# Mutations in a nanobody against a DUF4440 domain-containing protein

The target is a DUF4440 domain-containing protein from Actinomycetes.

Target sequence: MADDGTEAELIALAAAWAEAIVANDAARIAAFVTEDWVLVSESGVSPGHEFLAMVGSAELTHSAMTAVGETRVRVWGDTAVLTARITNTAHYRGRRFDADEWTTDVFVRRDGRWRCAVSHYSRADDRALGPTSSLRGDVAATSAGLLSPERPRRPP

Starting nanobody: QVQLQESGGGLVQAGGSLRLSCTASGRISSIKTAGWFRQAPGKEREFVATVMKLLSMRDYADSVKGRFTISRDNAKNTVYLQMNSLKPEDTAVYYCAAVDYQSTRDPEEFDYWGQGTQVTVSS

Computed backbone of the complex, before any changes:
């Protein structure tokens, strides 16, 4: 049975996780996720270790991450689901990407600790607001995966 | 090895729309970035748009931002370029490109290329 204390704990945990992301500290971020954490978007499933590697190499950085409105929390024993609208600013190899996404994070509790196992992102749909509000809808998502270590040969 | 095949090019009037498709075959599970480049006669090949596999991160050239949309359908192994509000200066051969890592706008970093599809925008 969830109580207000567990919900408050999870909301505080999500805020600390966002702070770790904006600090661009791969080791701190890793403490909030499971070893088999995955990130899901319309392009598919990406391993969480690829995100952590890109943060560690500084190819991916975040400078802002903010919840818009309230975070919805549901808890069933040692499983929790957090849903929030998150805006963020990321840079990938120096290029700026702004995102506005509905995020669903699935947390599991192991050994008294909550860690995120799955993050799912959906770009916030501005079409309901009217045509002009959708002009910036192609911004980057919050997270990224591991780059291939091998450089490809240049095309002709 | 990865093979790319473009389709959807053609002739369209200014202000019109066109959707390009690029279907990949071969060892496509390794592809991390796919995108579109274009080359007008007498000009260098230029970046148009890319999409990264991770979280569908998308990048666009300033000249097409707000008019073109790139998307990826992993189930069909296909990358699309929806081109709206087309202008005569969008006339070019459009090339699909892909690479097995998160890439930049530099065409020299892409390993796999299609043969190209002509887009002609009449005034």
């Amino acid at each position: 049975m969830a109580d207000d204390g567990t919900e408050a704990e999870l909301i505080a945990l999500a805020a600390a996780w966002a702070e770790a992301i904006v600090a661009n500290d791969a080791a701190r971020i890793a403490a909030f996720v499971t070893e088999d954490w995955v990130l899901v978007s319309e392009s598919g499933v990406s391993p969480g270790h690829e995100f952590l590697a890109m943060v560690g190499s500084a190819e991916l950085t975040h400078s802002a991450m903010t919840a818009v409105g309230e975070t919805r929390v549901r808890v069933w024993g040692d499983t929790a689901v957090l849903t929030a609208r998150i805006t963020n600013t990321a840079h990938y190899r120096g290029r700026r990407f702004d995102a506005d996404e509905w995020t669903t994070d699935v947390f599991v509790r192991r050994d008294g600790r909550w860690r995120c196992a799955v993050s799912h992102y959906s770009r916030a749909d501005d079409r309901a607001l009217g045509p002009t509000s959708s002009l910036r809808g192609d911004v980057a998502a919050t997270s990224a995966g591991l780059l291939s270590p091998e450089r490809p040969r240049r095309p002709p | 090895q990865v093979q790319l095949q473009e389709s959807g090019g053609g002739l369209v009037q200014a202000g019109g729309s066109l959707r390009l498709s690029c279907t990949a075959s071969g060892r496509i599970s390794s592809i991390k970035t796919a995108g579109w480049f274009r080359q007008a006669p007498g000009k260098e090949r230029e970046f148009v748009a890319t999409v990264m596999k991770l979280l569908s991160m998308r990048d666009y050239a300033d000249s097409v931002k707000g008019r073109f949309t790139i998307s990826r359908d992993n189930a069909k192994n296909t990358v699309y370029l929806q081109m709206n509000s087309l202008k005569p200066e969008d006339t070019a051969v459009y090339y699909c490109a892909a690479v097995d890592y998160q890439s930049t706008r530099d065409p020299e970093e892409f390993d796999y290329w299609g043969q190209g599809t002509q887009v002609t925008v009449s005034s």

All structures and outcomes here reflect a model's predictions rather than laboratory measurements.

## M52S+K53Q+D59S+T104S

In the binder's CDR2, M52 rests against target Y92, while D59 forms a salt bridge with target R95 and touches F97. Binder K53 and T104 only graze the target. The design is predicted to bind far worse than the starting nanobody, which remains the working design. No reliable pose emerges, possibly because the short serines give up both packing and a charge pair.

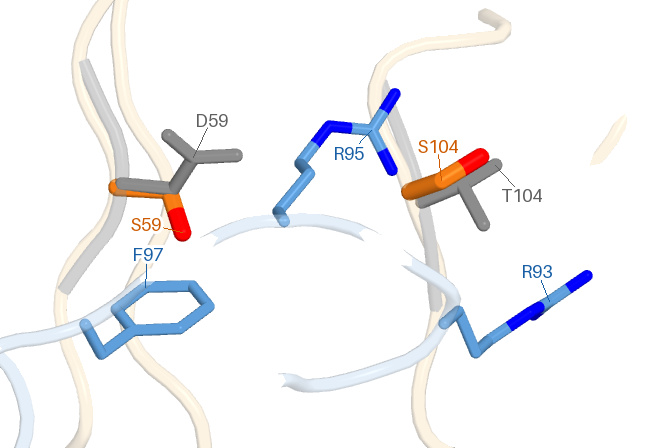
D59S and T104S, overlaid on the earlier pose near target R93, R95 and F97, with old side chains gray, new ones orange and target residues blue. Only one of the repeated predictions is pictured each time, with dashes for its possible hydrogen bonds; the description keeps to bonds found in a majority of the models.

## L55Q+D111E

Binder L55 lies against target L39 and Y121; D111, in CDR3, has no lasting contact. By the model, this design is far less likely to bind, and its placement is uncertain. A polar amide on a hydrophobic patch is the likelier cause.

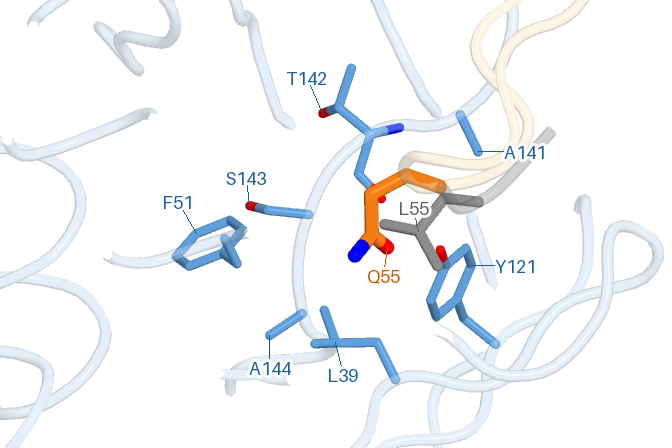
L55Q near target L39, F51 and Y121.

## A34S+M57R+D100F+Y101E

Of these binder residues, only M57 steadily touches the target, at Y92 and F97. Predicted binding is far worse, with no dependable pose. Burying arginine's charge against those rings may be costly, although the mutation is not isolated.

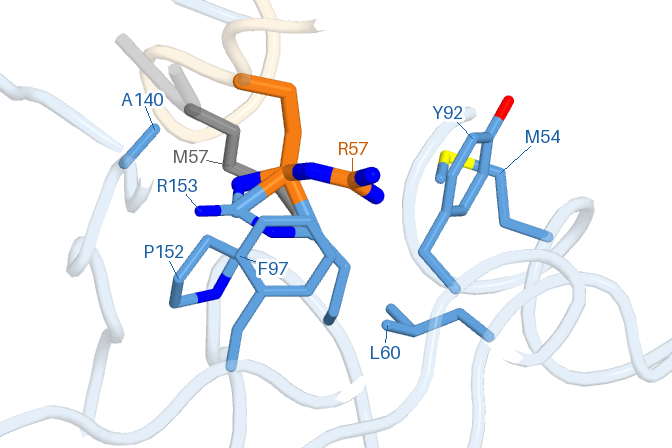
M57R near target L60, Y92 and F97.

## L54P+Q102M

Binder L54 and Q102 both contact target M54, and Q102 also meets target Y92 through packing and a backbone hydrogen bond. The model finds binding far less likely and settles on no pose. Proline may distort CDR2 while removing leucine's nonpolar surface.

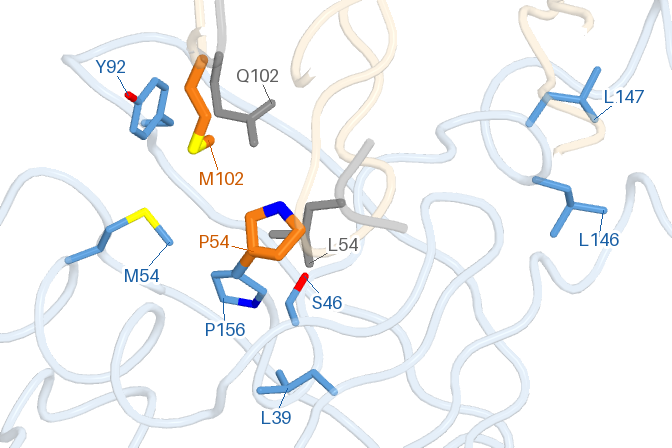
L54P and Q102M near target L39, M54 and Y92.

## K32N+R58Y+D59Y+E109Q

Each original residue forms a salt bridge: binder K32 with target E50, R58 with target E42, D59 with target R95, and E109 with target R93 and R151. The design is predicted to bind far worse and cannot be placed reliably. Neutralizing them together probably removes much of the charge complementarity.

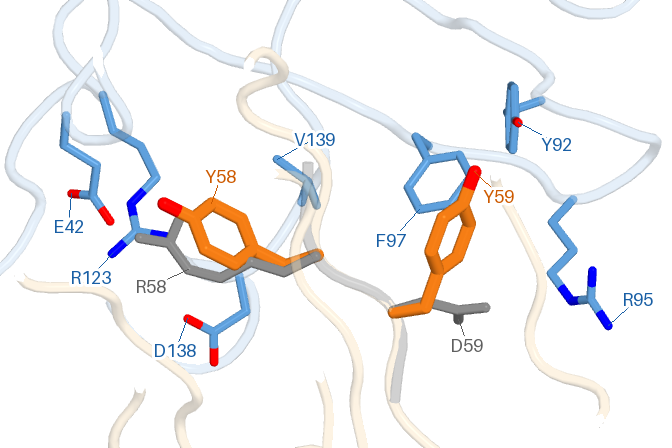
R58Y and D59Y, overlaid on the earlier pose near target E42, R95 and F97.

## L54M+R58N

Binder L54 touches target M54, while R58 pairs with target E42 near the like-charged target R123. Binding is predicted to be worse. In a shifted pose, the new methionine reaches target L39, S46, E50, F51 and M54, and binder L55 trades target L39 and Y121 for L60. Asparagine loses the salt bridge, which may outweigh the added packing.

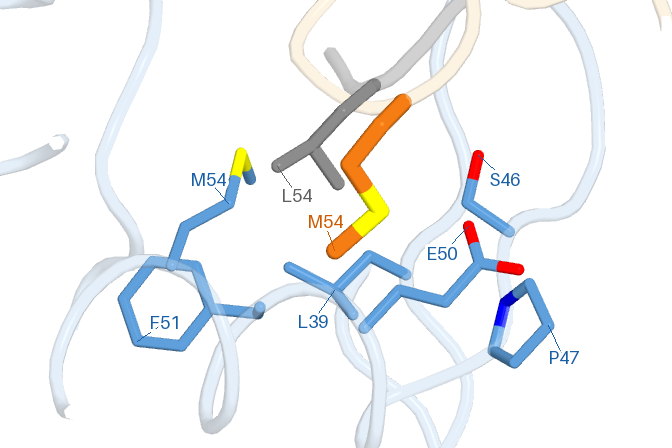
L54M near target L39, F51 and M54, with the old binder overlaid on the new pose.

## M57L+R105E+P107R+D111S

Binder M57 contacts target Y92 and F97, and R105 lies against the like-charged target R95; binder P107 and D111 make no steady contact. The design is about as likely to bind, by the model, and is not kept. The pose moves, but leucine retains both aromatic partners, suggesting it can replace methionine. Binder R107 gains target R93 while E105 loses contact, changes that may offset each other.

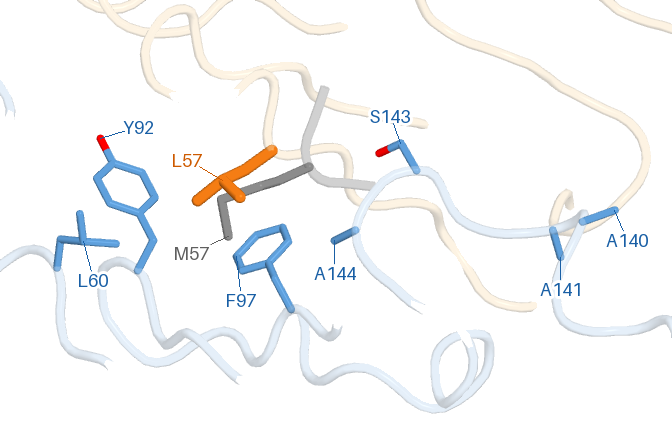
M57L near target L60, Y92 and F97.

## L54P+Y101W

Binder L54 sits against target M54, whereas Y101 has no regular partner. The pair is predicted to bind far worse, without a trustworthy pose. This second loss with L54P points toward the proline, which restricts the backbone and lacks an amide hydrogen.

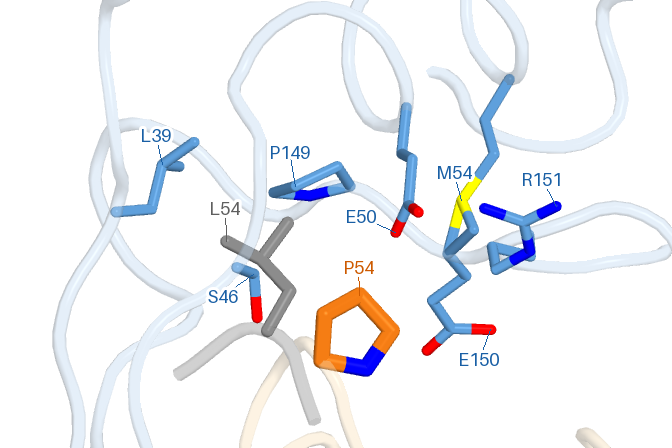
L54P near target S46, E50 and M54.

## R58K+S103T

Binder R58 pairs with target E42, and S103, in CDR3, brushes target Y92 and R93. Predicted to bind better, this becomes the working design. Lysine keeps the salt bridge and threonine stays peripheral. As the pose shifts, binder T104 meets target Y92, while binder S56 loses some hydrogen bonds. These contacts do not clearly explain the gain.

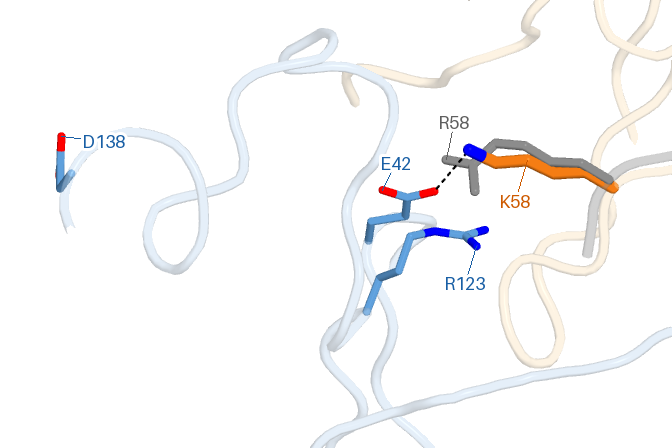
R58K near target E42 and R123.

## L55H+D59Q

In the working design, L55 nestles against target L39, F51 and Y121, and binder D59 pairs with target R95. The model makes this variant far less likely to bind and leaves its pose unresolved. A more polar ring on the hydrophobic patch and a lost negative charge could both contribute.

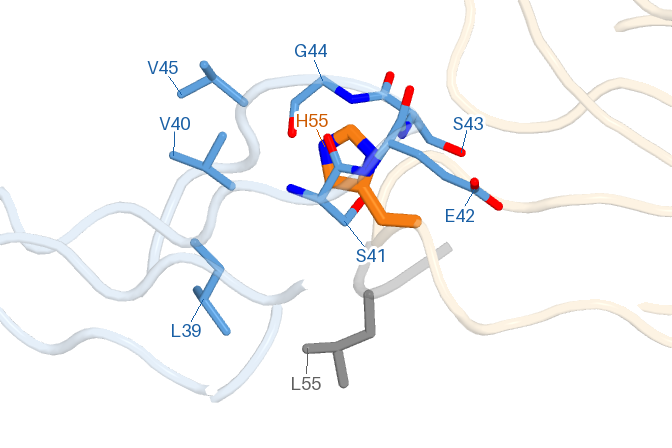
L55H, overlaid on the earlier pose near target L39 through V45.

## K32N+L55M+S56Y+R105Y

Binder K32 pairs with target E50, L55 covers the hydrophobic patch, S56 hydrogen-bonds to the target's S41–S43 loop, and R105 touches target R95. Far worse binding is predicted, with no settled pose. Tyrosine may be too bulky for the serine's place, and the lost salt bridge may add to the cost.

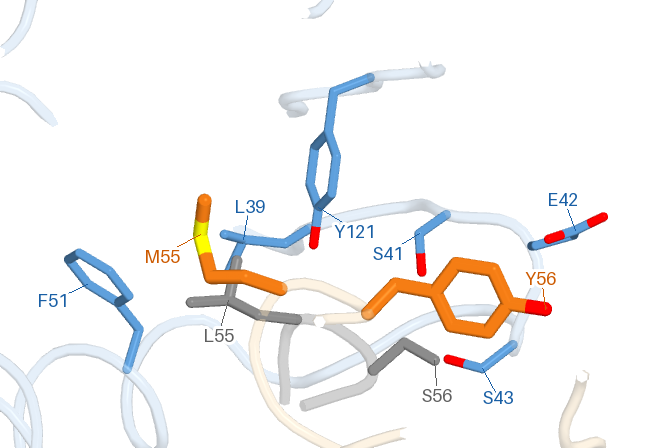
L55M and S56Y near target L39, S41, E42 and S43.

## L54T+T103P

Binder L54 contacts target F51 and M54, while T103 skims target Y92 and R93. This design is far less likely to bind, by the model, which cannot position it reliably. Threonine offers less hydrophobic surface than leucine, and proline may reshape CDR3.

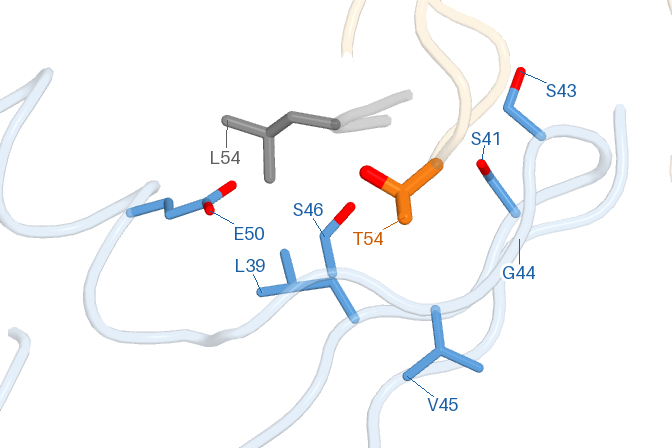
L54T, overlaid on the earlier pose near target L39, S46 and E50.

## K53L+L55M+T103R+R105F

Binder K53 lies along target S43 and G44 and hydrogen-bonds to the target V45 backbone. Binder L55 occupies the hydrophobic patch, T103 is peripheral, and R105 touches target R95. The prediction is far worse binding, with no credible pose. Both designs combining L55M with an aromatic residue at 105 fare badly, so either change may be responsible.

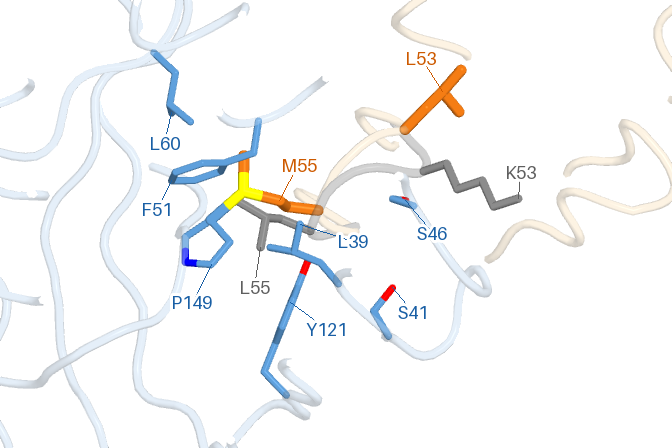
L55M and K53L near target L39, S46 and F51.

## K53F+K58Y+Q102T+E109Q

Binder K53 follows target S43–V45, and Q102 touches target M54. Binder K58 and E109 form salt bridges with target E42 and R93, respectively. The combination is predicted to bind far worse. In the altered pose, F53 keeps only target S43, Y58 hydrogen-bonds to target E42, T102 contacts target M54 and Y92, and binder Q109 disengages. The neutral contacts probably cannot replace the charge pairs.

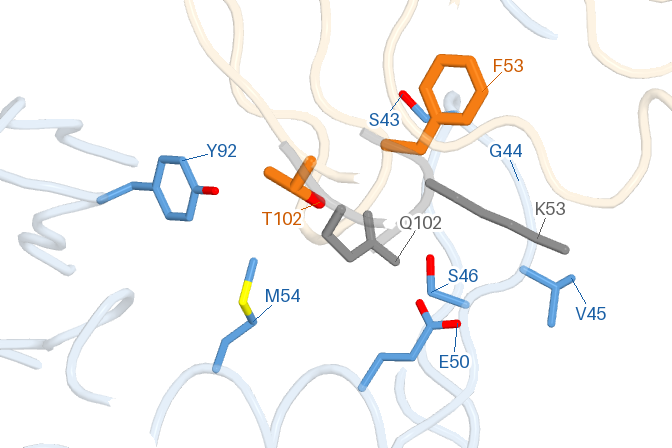
K53F and Q102T near target S43, M54 and Y92.

## A34S+M57L+K58R+Q102Y

Binder A34, in CDR1, has no steady contact; M57 touches target L60 and F97, K58 pairs with target E42, and Q102 meets target M54. By the model, the result is more likely to bind, and it becomes the working design. L57 sits against target Y92 and F97, and the restored R58 keeps the salt bridge. Y102 spans target M54 and E50, hydrogen-bonding to the latter. Its ring and hydroxyl plausibly suit this mixed surface, though no mutation can be credited alone.

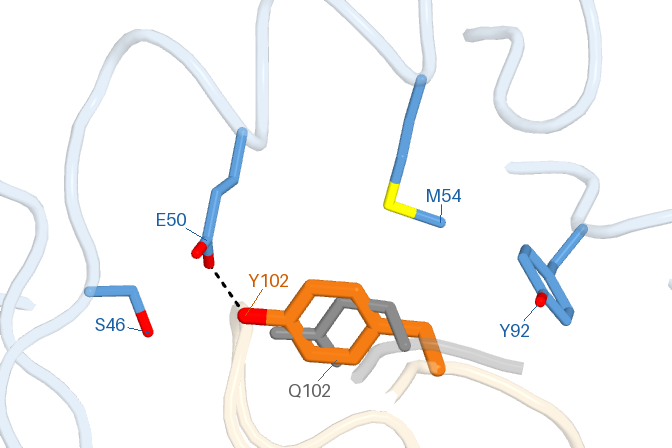
Q102Y near target E50, M54 and Y92.

## S56F+Y102M

Binder S56 hydrogen-bonds to target S41 and S43, and Y102 to target E50. Predicted binding becomes far worse. The pose changes, leaving F56 against target E42 and M102 against target M54 and Y92. Losing both hydroxyls and their hydrogen bonds is a likely reason.

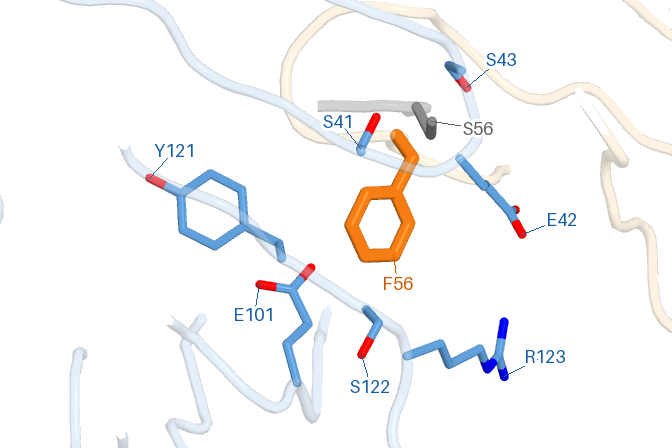
S56F near target S41, E42 and S43.

## S34M+M52F+D100Y+T103S

Binder M52 contacts target Y92, T103 grazes the target, and S34 and D100 lack steady partners. The model rates this design less likely to bind. F52 keeps target Y92 and adds a backbone hydrogen bond to target S43, but binder T104 loses its contact with target Y92. The rigid phenyl ring may drive the accompanying shift in pose, though the cause is unclear.

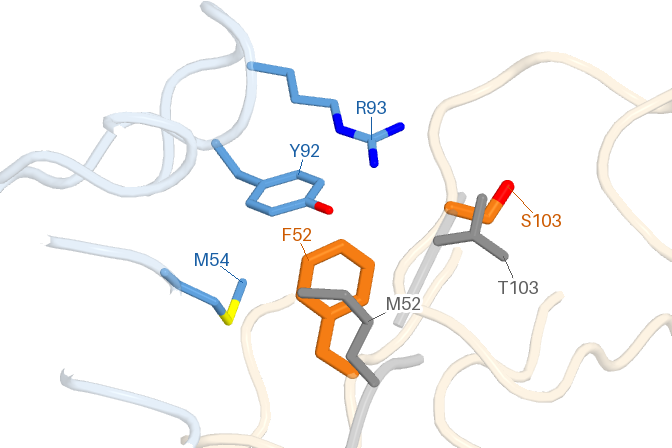
M52F and T103S near target M54, Y92 and R93.

## V99T+D100F+Y101R+P107L

None of these CDR3 residues steadily touches the target. The design is predicted to bind better and becomes the working design. The new side chains also lack steady contacts, but the pose shifts and binder Y102 gains a backbone hydrogen bond to target R93. Direct contacts explain little here; an effect on loop shape is possible.

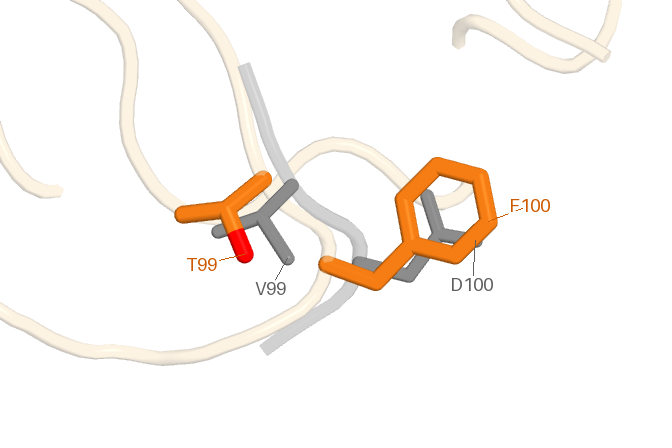
V99T and D100F, with no target residue close enough to draw.

## The resulting design and its interface

The best design carries A34S+M57L+V99T+D100F+Y101R+Q102Y+S103T+P107L. It is predicted to bind far better than the starting nanobody, with a confidently modelled interface.

Final sequence: QVQLQESGGGLVQAGGSLRLSCTASGRISSIKTSGWFRQAPGKEREFVATVMKLLSLRDYADSVKGRFTISRDNAKNTVYLQMNSLKPEDTAVYYCAATFRYTTRDLEEFDYWGQGTQVTVSS

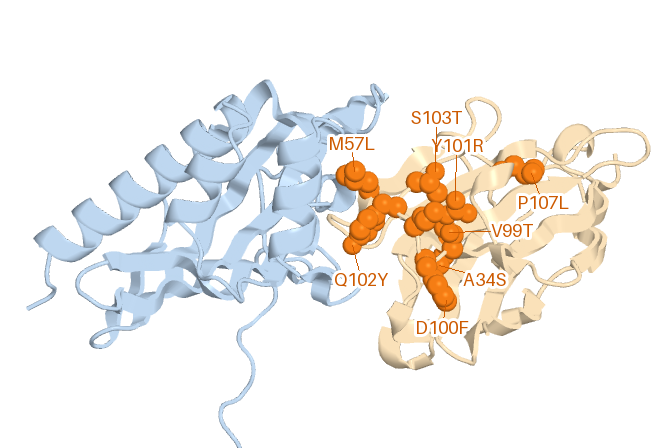
The final complex, with the target pale blue, the binder pale orange and side chains that differ from the start as orange spheres.

Because every design combines mutations, preferences at single positions are inferences. The predictions favor a hydrophobic CDR2: methionine at 52 against target M54 and Y92, leucines at 54 and 55 against target F51, M54 and L60, and leucine or methionine at 57 against target Y92 and F97. Among them, a small serine at 56 hydrogen-bonds to target S41 and S43.

Around this core, they favor complementary charges: binder K32 for target E50, arginine or lysine at 58 for target E42, D59 for target R95, and E109 for target R93. In CDR3, tyrosine at 102 supplies both packing and hydrogen bonds, and positions without direct contacts leave room for change.

The predictions disfavor designs with proline at binder position 54, polar residues at 54 or 55, arginine at 57, aromatic bulk at 56, or neutralized salt bridges. Even methionine at 54 or 55 appears only in designs predicted to bind worse.